# Mutating a nanobody against a Bacillaceae phycobilisome protein

The target, a phycobilisome protein from Bacillaceae or possibly one domain of it: MIDIGKKYEEVISRSVKEIFVKYPELDEKFGERGRQKCYEDNVYHFQYLETSAGLGSAKVFTDYALWLNSVLVSRGMSTDHLIDNFRSIITALEAHPEVENGDKFTDHLHQAIYALEESDGTEEVDRPSL

The starting binder, a nanobody (VHH): QVQLQESGGGLVQAGGSLRLSCAASGNISGILAMGWYRQAPGKEREFVAGIAPGLTFYADSVKGRFTISRDNAKNTVYLQMNSLKPEDTAVYYCAAYDSDENYLYWGQGTQVTVSS

Predicted starting complex, target first:
């Protein structure tokens, strides 16, 4: 059995720390439970990153990102929250050069951010409210 | 060591269907994901479809026409190819990613030829 959370424990913990440095109000509002949920979400991100890097196809991760964003937006969250999470992972990977495939993860994360930024603009164009 | 055995390729008329199979054997405990790639003459190998636990992925050019599936009991992945076009003509390669080894295993390939 492959345990992604254990394999990438240090870099995931660092990415969660970076999120709460950027958004300290989340710690006040949600405390330890919020940190644990954020950690679990980042485990899922790394599951898709490893699959994407392993298969050599950024499309694996970018499709996941676009799908996850659609779920989050339907629940009233902004695309910026997901982009910021991905940026926090990139920052954490810079601090952890020992992570195998880290360069591929960073590349696929950038492609996902680019896709999300294009989707957000396309989504605005597609909505009839304008 | 992982061995991948493709089957199911052949000649088919445009609009037709084929089903490719890829059986994995050997030390498969670390396999996280499997997929299909294709390479037309004079072109680079391209991703076609992939499968991992709870996840399937498709290249835009095949979405809606091709379906990837897995029989876990047989360690076999299938690619159902419908509405085939001459542009789908290629050697199709099975691949398996071993996460423990960080290594992508390849099959020998199977020829698919779609005549107009």
């Amino acid at each position: 059995m492959i345990d992604i959370g254990k394999k990438y424990e240090e870099v995931i913990s660092r990415s969660v720390k970076e999120i709460f440095v950027k958004y300290p109000e989340l710690d006040e509002k949600f405390g330890e439970r919020g940190r644990q949920k954020c950690y679990e979400d980042n485990v899922y991100h790394f599951q898709y990153l490893e699959t994407s890097a392993g298969l050599g196809s950024a499309k694996v991760f970018t499709d996941y990102a676009l799908w996850l964003n659609s779920v989050l937006v339907s629940r009233g969250m902004s695309t910026d929250h997901l982009i910021d999470n991905f940026r926090s992972i990139i920052t954490a990977l810079e601090a952890h050069p020992e992570v195998e495939n880290g360069d591929k993860f960073t590349d696929h994360l950038h492609q996902a951010i680019y896709a999300l930024e294009e989707s957000d603009g396309t989504e605005e164009v597609d909505r009839p409210s304008l | 060591q992982v061995q991948l055995q493709e089957s199911g390729g052949g000649l088919v008329q445009a609009g037709g269907s084929l089903r490719l199979s890829c059986a994995a054997s050997g030390n498969i405990s670390g396999i996280l994901a499997m997929g299909w790639y294709r390479q037309a003459p004079g072109k680079e190998r391209e991703f076609v479809a992939g499968i991992a636990p709870g996840l399937t992925f498709y290249a835009d050019s095949v979405k809606g026409r091709f379906t990837i599936s897995r029989d876990n009991a047989k360690n076999t992945v299938y690619l159902q190819m419908n509405s085939l076009k001459p542009e789908d003509t290629a050697v199709y390669y099975c691949a398996a990613y071993d996460s423990d080894e960080n290594y992508l295993y390849w099959g020998q390939g199977t020829q698919v030829t779609v005549s107009s």

The site was mostly helical. It included the target's Tyr48, Glu50, Thr51, Gly54 and Leu55, flanked by Ser57, Lys59 and Val60 and by a group comprising Ile2, Lys7, Glu100 and Asn101. Residues are numbered sequentially along each chain, without an antibody numbering scheme.

All structures and binding outcomes here came from a structure prediction model, and none was measured. Each set of mutations was made on the working design, meaning the best binder so far, and compared with it.

## Design 1: T56V

The binder's Thr56, in CDR2, had no lasting contact with the target. Predicted binding stayed about the same with valine, and the mutation was not kept. Val56 found no steady partner either, so exchanging a hydroxyl for a methyl group probably had little to act on.

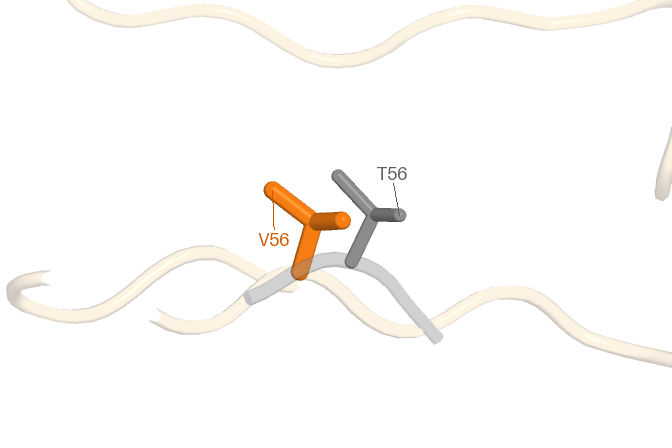
T56V is shown with no target residue near enough to draw, in the close-up colours of gray for the old side chain, orange for the new and blue for the target. Each close-up shows one of several predicted models, with close polar atoms joined by dashes; only those that persist from model to model count as bonds in the text.

## Design 2: Y97N

Tyr97 in CDR3 rested against the target's Gly54. With asparagine there, the nanobody was far less likely to bind, by the model, and could not be placed reliably. Glycine leaves a helix backbone exposed, and a broad ring probably covered that surface in a way a short amide could not.

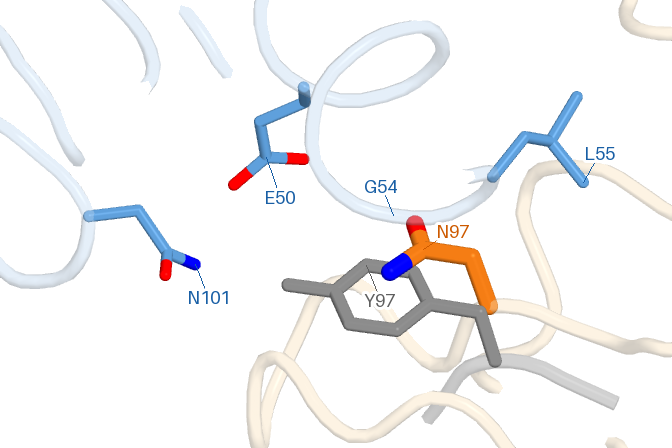
Y97N is shown beside the target's Glu50, Gly54, Leu55 and Asn101.

## Design 3: Y58S and Y97D

Two binder tyrosines were replaced: Tyr58 in CDR2, which grazed the target's Lys59, and Tyr97, which lay on its Gly54. Computed binding went down sharply, and no dependable complex emerged. Losing the ring at 97 and putting a negative charge near the target's Glu50 were plausible causes, though Y58S may have contributed.

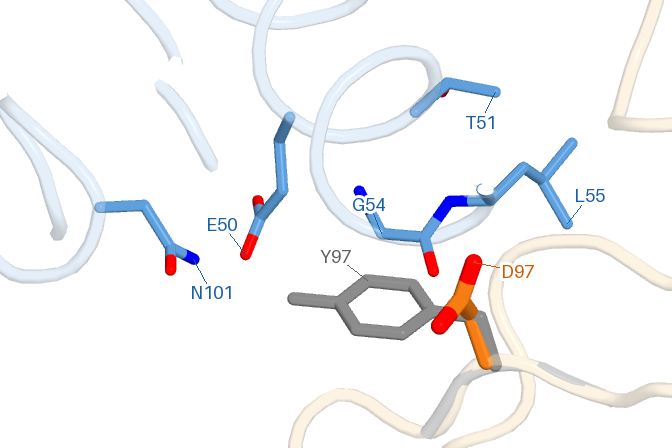
Y97D is laid onto the earlier design's pose, near the target's Glu50, Thr51, Gly54 and Leu55.

## Design 4: Y97W

Tryptophan replaced the binder's Tyr97 over the target's Gly54. The mutation was computed to be roughly neutral, so tyrosine stayed. Trp97 preserved the Gly54 packing and formed a hydrogen bond to the target's Glu50. This suggested that a large aromatic face was what mattered, with the extra bond adding little.

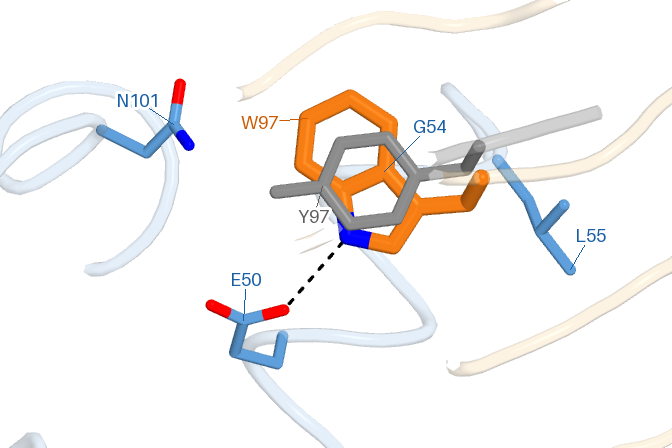
Y97W appears with the target's Glu50, Gly54, Leu55 and Asn101.

## Design 5: Y97T and D100A

Both mutations fell in CDR3, where Tyr97 covered the target's Gly54 and Asp100 brushed its Ile2. The pair was predicted to bind much more weakly. The pose was too uncertain to read contacts from. The result fitted a need for a ring at 97, although the effect of D100A could not be separated.

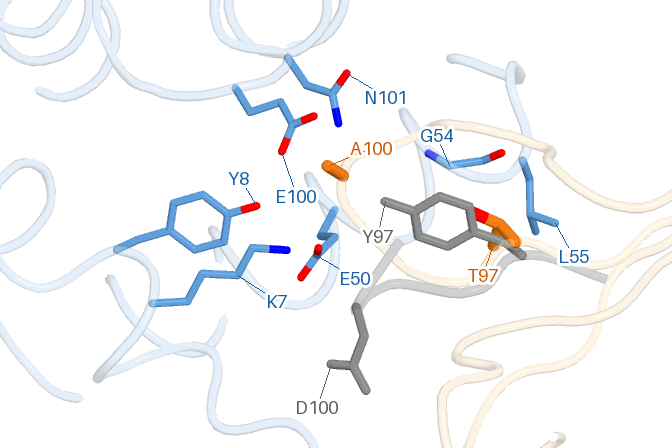
Y97T and D100A are laid onto the earlier design's pose, with target residues including Lys7, Glu50, Gly54 and Glu100.

## Design 6: A33V and N102S

Ala33 in CDR1 touched the target's Leu55, while Asn102 in CDR3 hydrogen-bonded to its Glu100 and Asn101. Together the mutations were computed to be strongly unfavorable, leaving no trustworthy pose. Valine may have crowded a tight spot, or serine may have been too short to reach the polar partners.

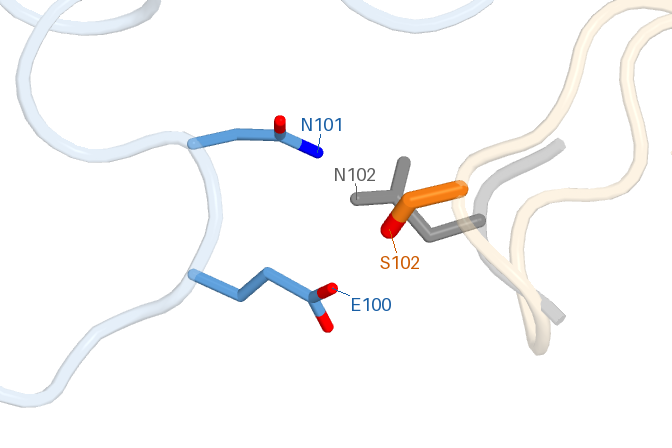
N102S is laid onto the earlier design's pose, next to the target's Glu100 and Asn101.

## Design 7: F57L

Phe57 in CDR2 lay against the target's Thr51 and Val60. Computed binding went down with leucine. Leu57 held on to Val60 but traded Thr51 for the target's Asp63. Elsewhere, the binder's Pro53 gained a backbone hydrogen bond to the target's Gln47, and the binder's Leu55 reached Thr51. These additions apparently did not make up for the ring's lost packing.

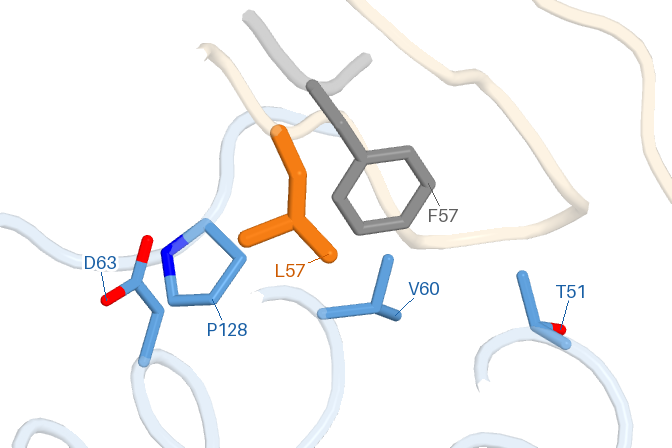
F57L is shown among the target's Thr51, Val60, Asp63 and Pro128.

## Design 8: G30L

Gly30 in CDR1 made only glancing contact with the target's Ile2. By the model, the leucine variant was less likely to bind, so the starting sequence remained the working design. No reliable structure was available to explain this, but the loop may have needed glycine's flexibility or small size.

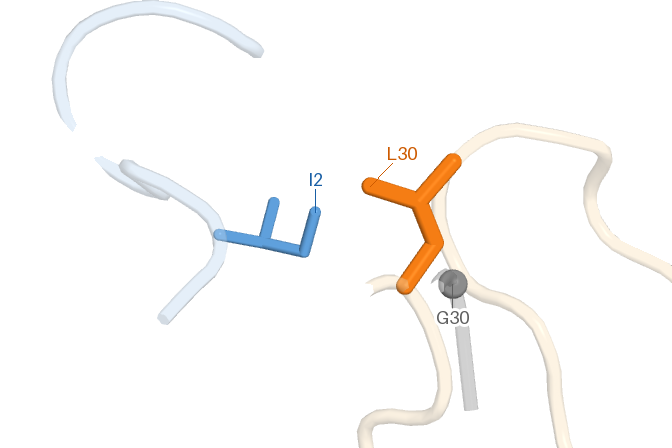
G30L is shown near the target's Ile2.

## Design 9: L55I and A59L

In CDR2, the binder's Leu55 leaned on the target's Tyr48, and its Ala59 skimmed the target's Lys59. This design was predicted to bind much more tightly and became the working design.

Ile55 contacted both Tyr48 and Thr51 of the target, whereas Leu59 had no steady partner. The binder's Phe47 gained packing against the target's Leu55 and Val60, and its Phe57 against Lys59, while its Asn102 lost the hydrogen bond to Glu100. Isoleucine's branching may have seated the loop better on the helix, but neither mutation was tested alone.

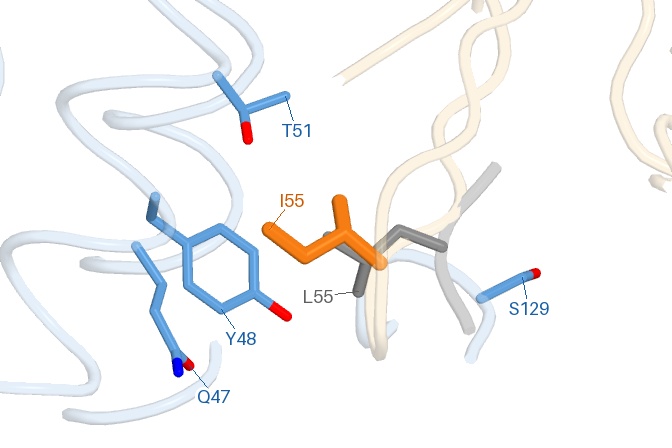
L55I appears with the target's Gln47, Tyr48, Thr51 and Ser129.

## Design 10: I55H

The binder's Ile55, which spanned the target's Tyr48 and Thr51, became histidine. Computed binding fell steeply. His55 packed against Tyr48 and hydrogen-bonded to it, but gave up Thr51. The binder's Phe57 exchanged the target's Lys59 for Tyr48, and its Asn102 regained the bond to Glu100. A well-fitted nonpolar side chain seemed worth more here than added hydrogen bonds.

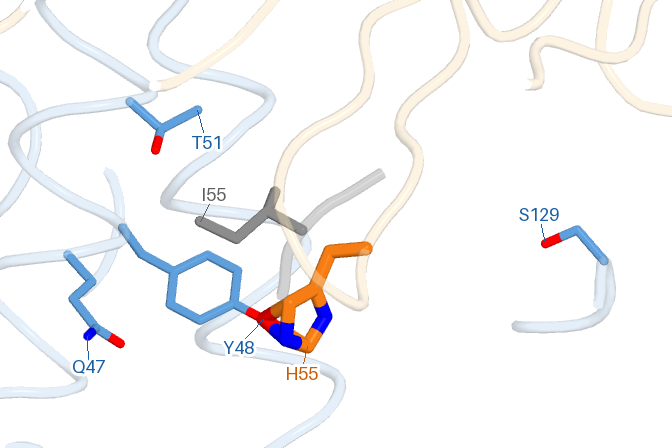
I55H is shown beside the target's Gln47, Tyr48, Thr51 and Ser129.

## Design 11: T56V

The binder's Thr56 still lacked a steady contact when valine was tried in the new background. The mutation was computed to be favorable and joined the working design. Val56 packed against Ser129, near the end of the target chain. Since the same change had been neutral in design 1, the mutations from design 9 had probably altered how the loop sat.

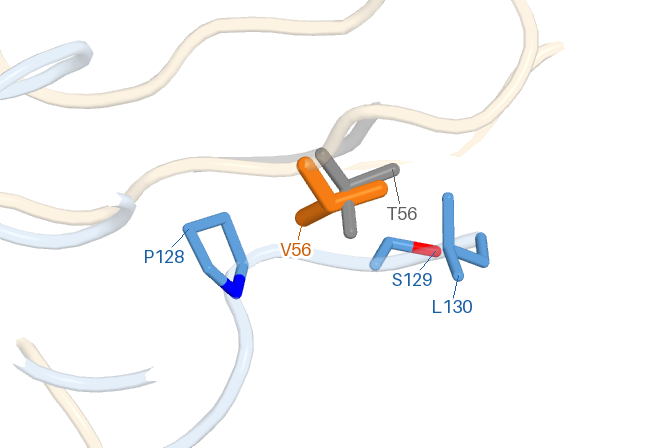
T56V is shown with the target's Pro128, Ser129 and Leu130.

## Design 12: F57A and L104Y

The binder's Phe57 now rested on the target's Lys59 and Val60, and Leu104 in CDR3 lightly touched the target's Gly54 and Leu55. The double mutant was much less likely to bind, by the model.

Ala57 made no steady contact, and the binder's Phe47 lost Val60. Tyr104 packed against Gly54 and hydrogen-bonded to the target backbone at Ala53 and Gly54, while the binder's Ser99 bonded to Glu50. Stripping position 57 probably outweighed these gains, though tyrosine may have carried its own cost.

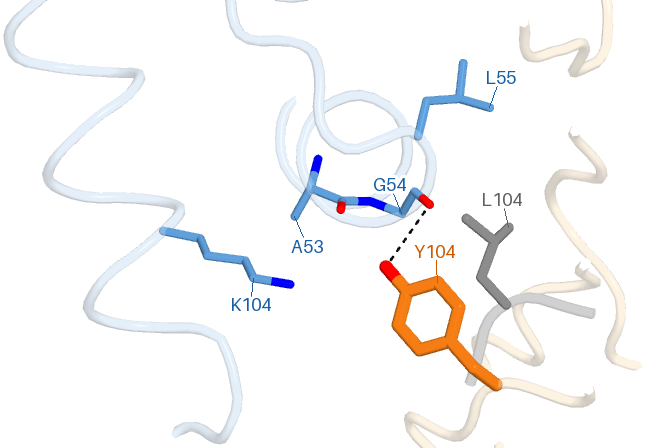
L104Y appears beside the target's Ala53, Gly54, Leu55 and Lys104.

## Design 13: P53L and V56T

Pro53 in CDR2 had no regular partner, and nearby Val56 touched the target's Ser129. The prediction was for far weaker binding, with no well-defined complex. V56T undid an earlier gain, and removing proline may also have loosened the loop, since a residue can shape an interface without touching the target.

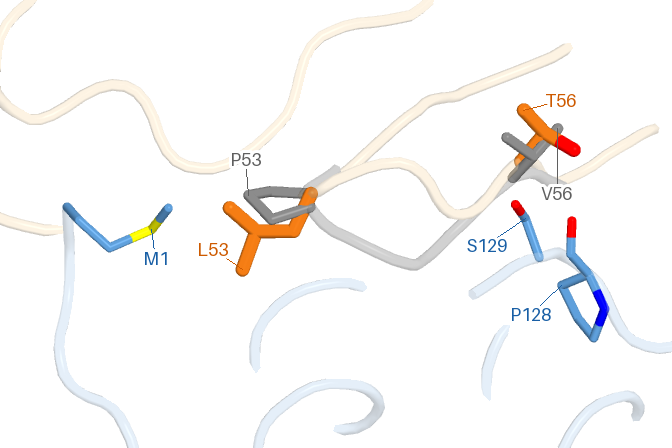
V56T and P53L are laid onto the earlier design's pose, near the target's Met1, Pro128 and Ser129.

## Design 14: G54I

The binder's Gly54, in CDR2, lay just within reach of the target's Tyr48, Ser129 and Leu130. Isoleucine was computed to be highly unfavorable. Ile54 packed against the target's Tyr44 and Gln47, so its contacts did not explain the loss. Glycine may have allowed a backbone turn that a branched residue would strain.

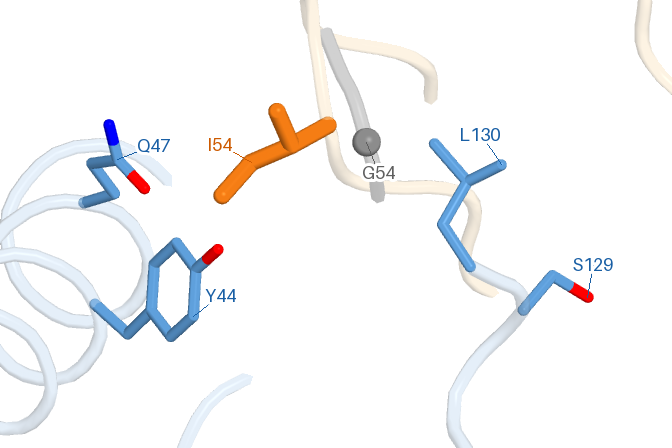
G54I is shown among the target's Tyr44, Gln47, Ser129 and Leu130.

## Design 15: D100Y

In the working design, Asp100 of CDR3 had no persistent target contact. Computed binding hardly moved with tyrosine, and aspartate was retained. Tyr100 and the binder's Ser99 both packed against the target's Ile2, and Ser99 gained hydrogen bonds to Lys7 and Glu50. These contacts may have been worth little more than the interactions with water they replaced.

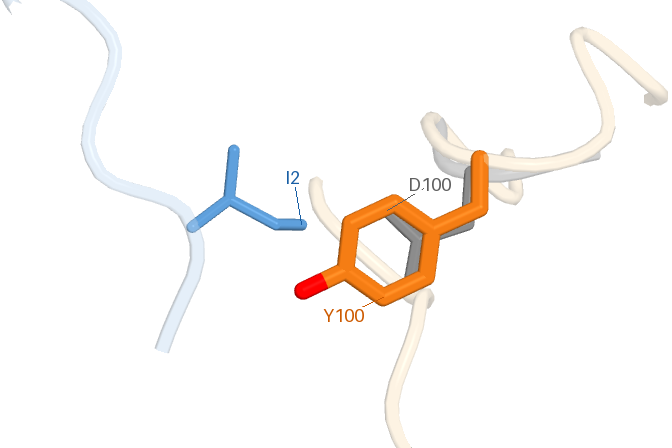
D100Y is shown next to the target's Ile2.

## Design 16: F57E

Glutamate replaced the binder's Phe57, which sat against the target's Lys59 and Val60. The design was more likely to bind, by the model, and the mutation was kept.

Glu57 maintained both contacts and formed a salt bridge with Lys59, although it also pressed against the target's negatively charged Asp63. The binder's Ala52 gained packing on Thr51, its Tyr58 a backbone hydrogen bond to Lys59, and its Ser99 a bond to Lys7. Its Phe47 lost Val60, and its Asn102 lost the bond to Asn101. Unlike leucine or alanine, glutamate offered a charge pair, which probably repaid the loss of the ring.

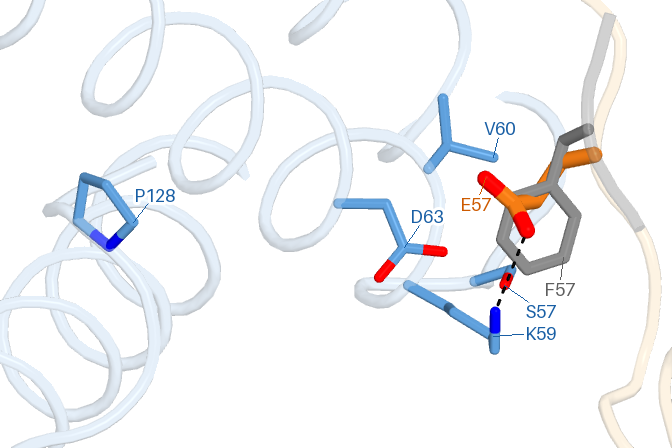
F57E appears with the target's Ser57, Lys59, Val60, Asp63 and Pro128.

## The resulting nanobody

Design 16 was the best overall. It carried L55I, T56V, F57E and A59L, and was predicted to bind much more tightly than the starting nanobody, with a confidently modelled interface.

Its sequence: QVQLQESGGGLVQAGGSLRLSCAASGNISGILAMGWYRQAPGKEREFVAGIAPGIVEYLDSVKGRFTISRDNAKNTVYLQMNSLKPEDTAVYYCAAYDSDENYLYWGQGTQVTVSS

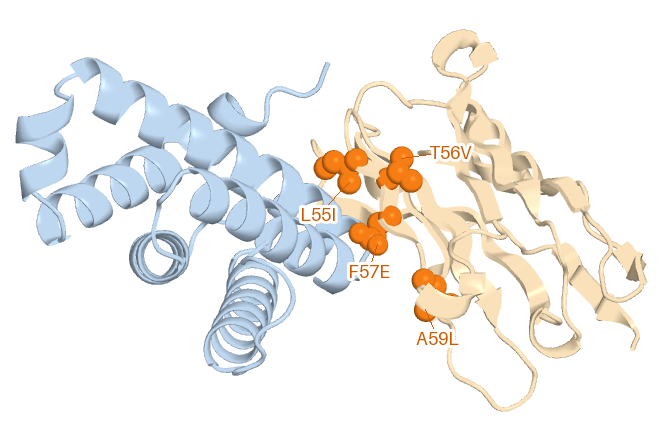
The whole final complex is shown with the target in pale blue, the binder in pale orange and the side chains that differ from the start as orange spheres.

## What this target wants from a binder

In CDR2, the predictions favored a branched nonpolar residue at 55 against the target's Tyr48 and Thr51, although isoleucine arrived together with Leu59. In that background they favored valine at 56, beside the target's Ser129, and glutamate at 57, which joined the binder's Asp60 in pairing with the target's Lys59.

In CDR3, they favored a large aromatic residue at 97 over the target's Gly54, with the polar Ser99 and Asn102 bonding to the target's Lys7. The binder's Ala33, Tyr37 and Phe47 gathered around the target's Leu55, and its Leu32 met Ile2 and Glu50, but none of these four was varied alone.

The predictions argued against small polar residues at binder position 97, histidine at 55, smaller nonpolar residues at 57, and bulky replacements for Gly30, Gly54 and possibly Pro53. Extra contacts alone were a poor guide, as several designs gained hydrogen bonds while computed binding stayed level or fell.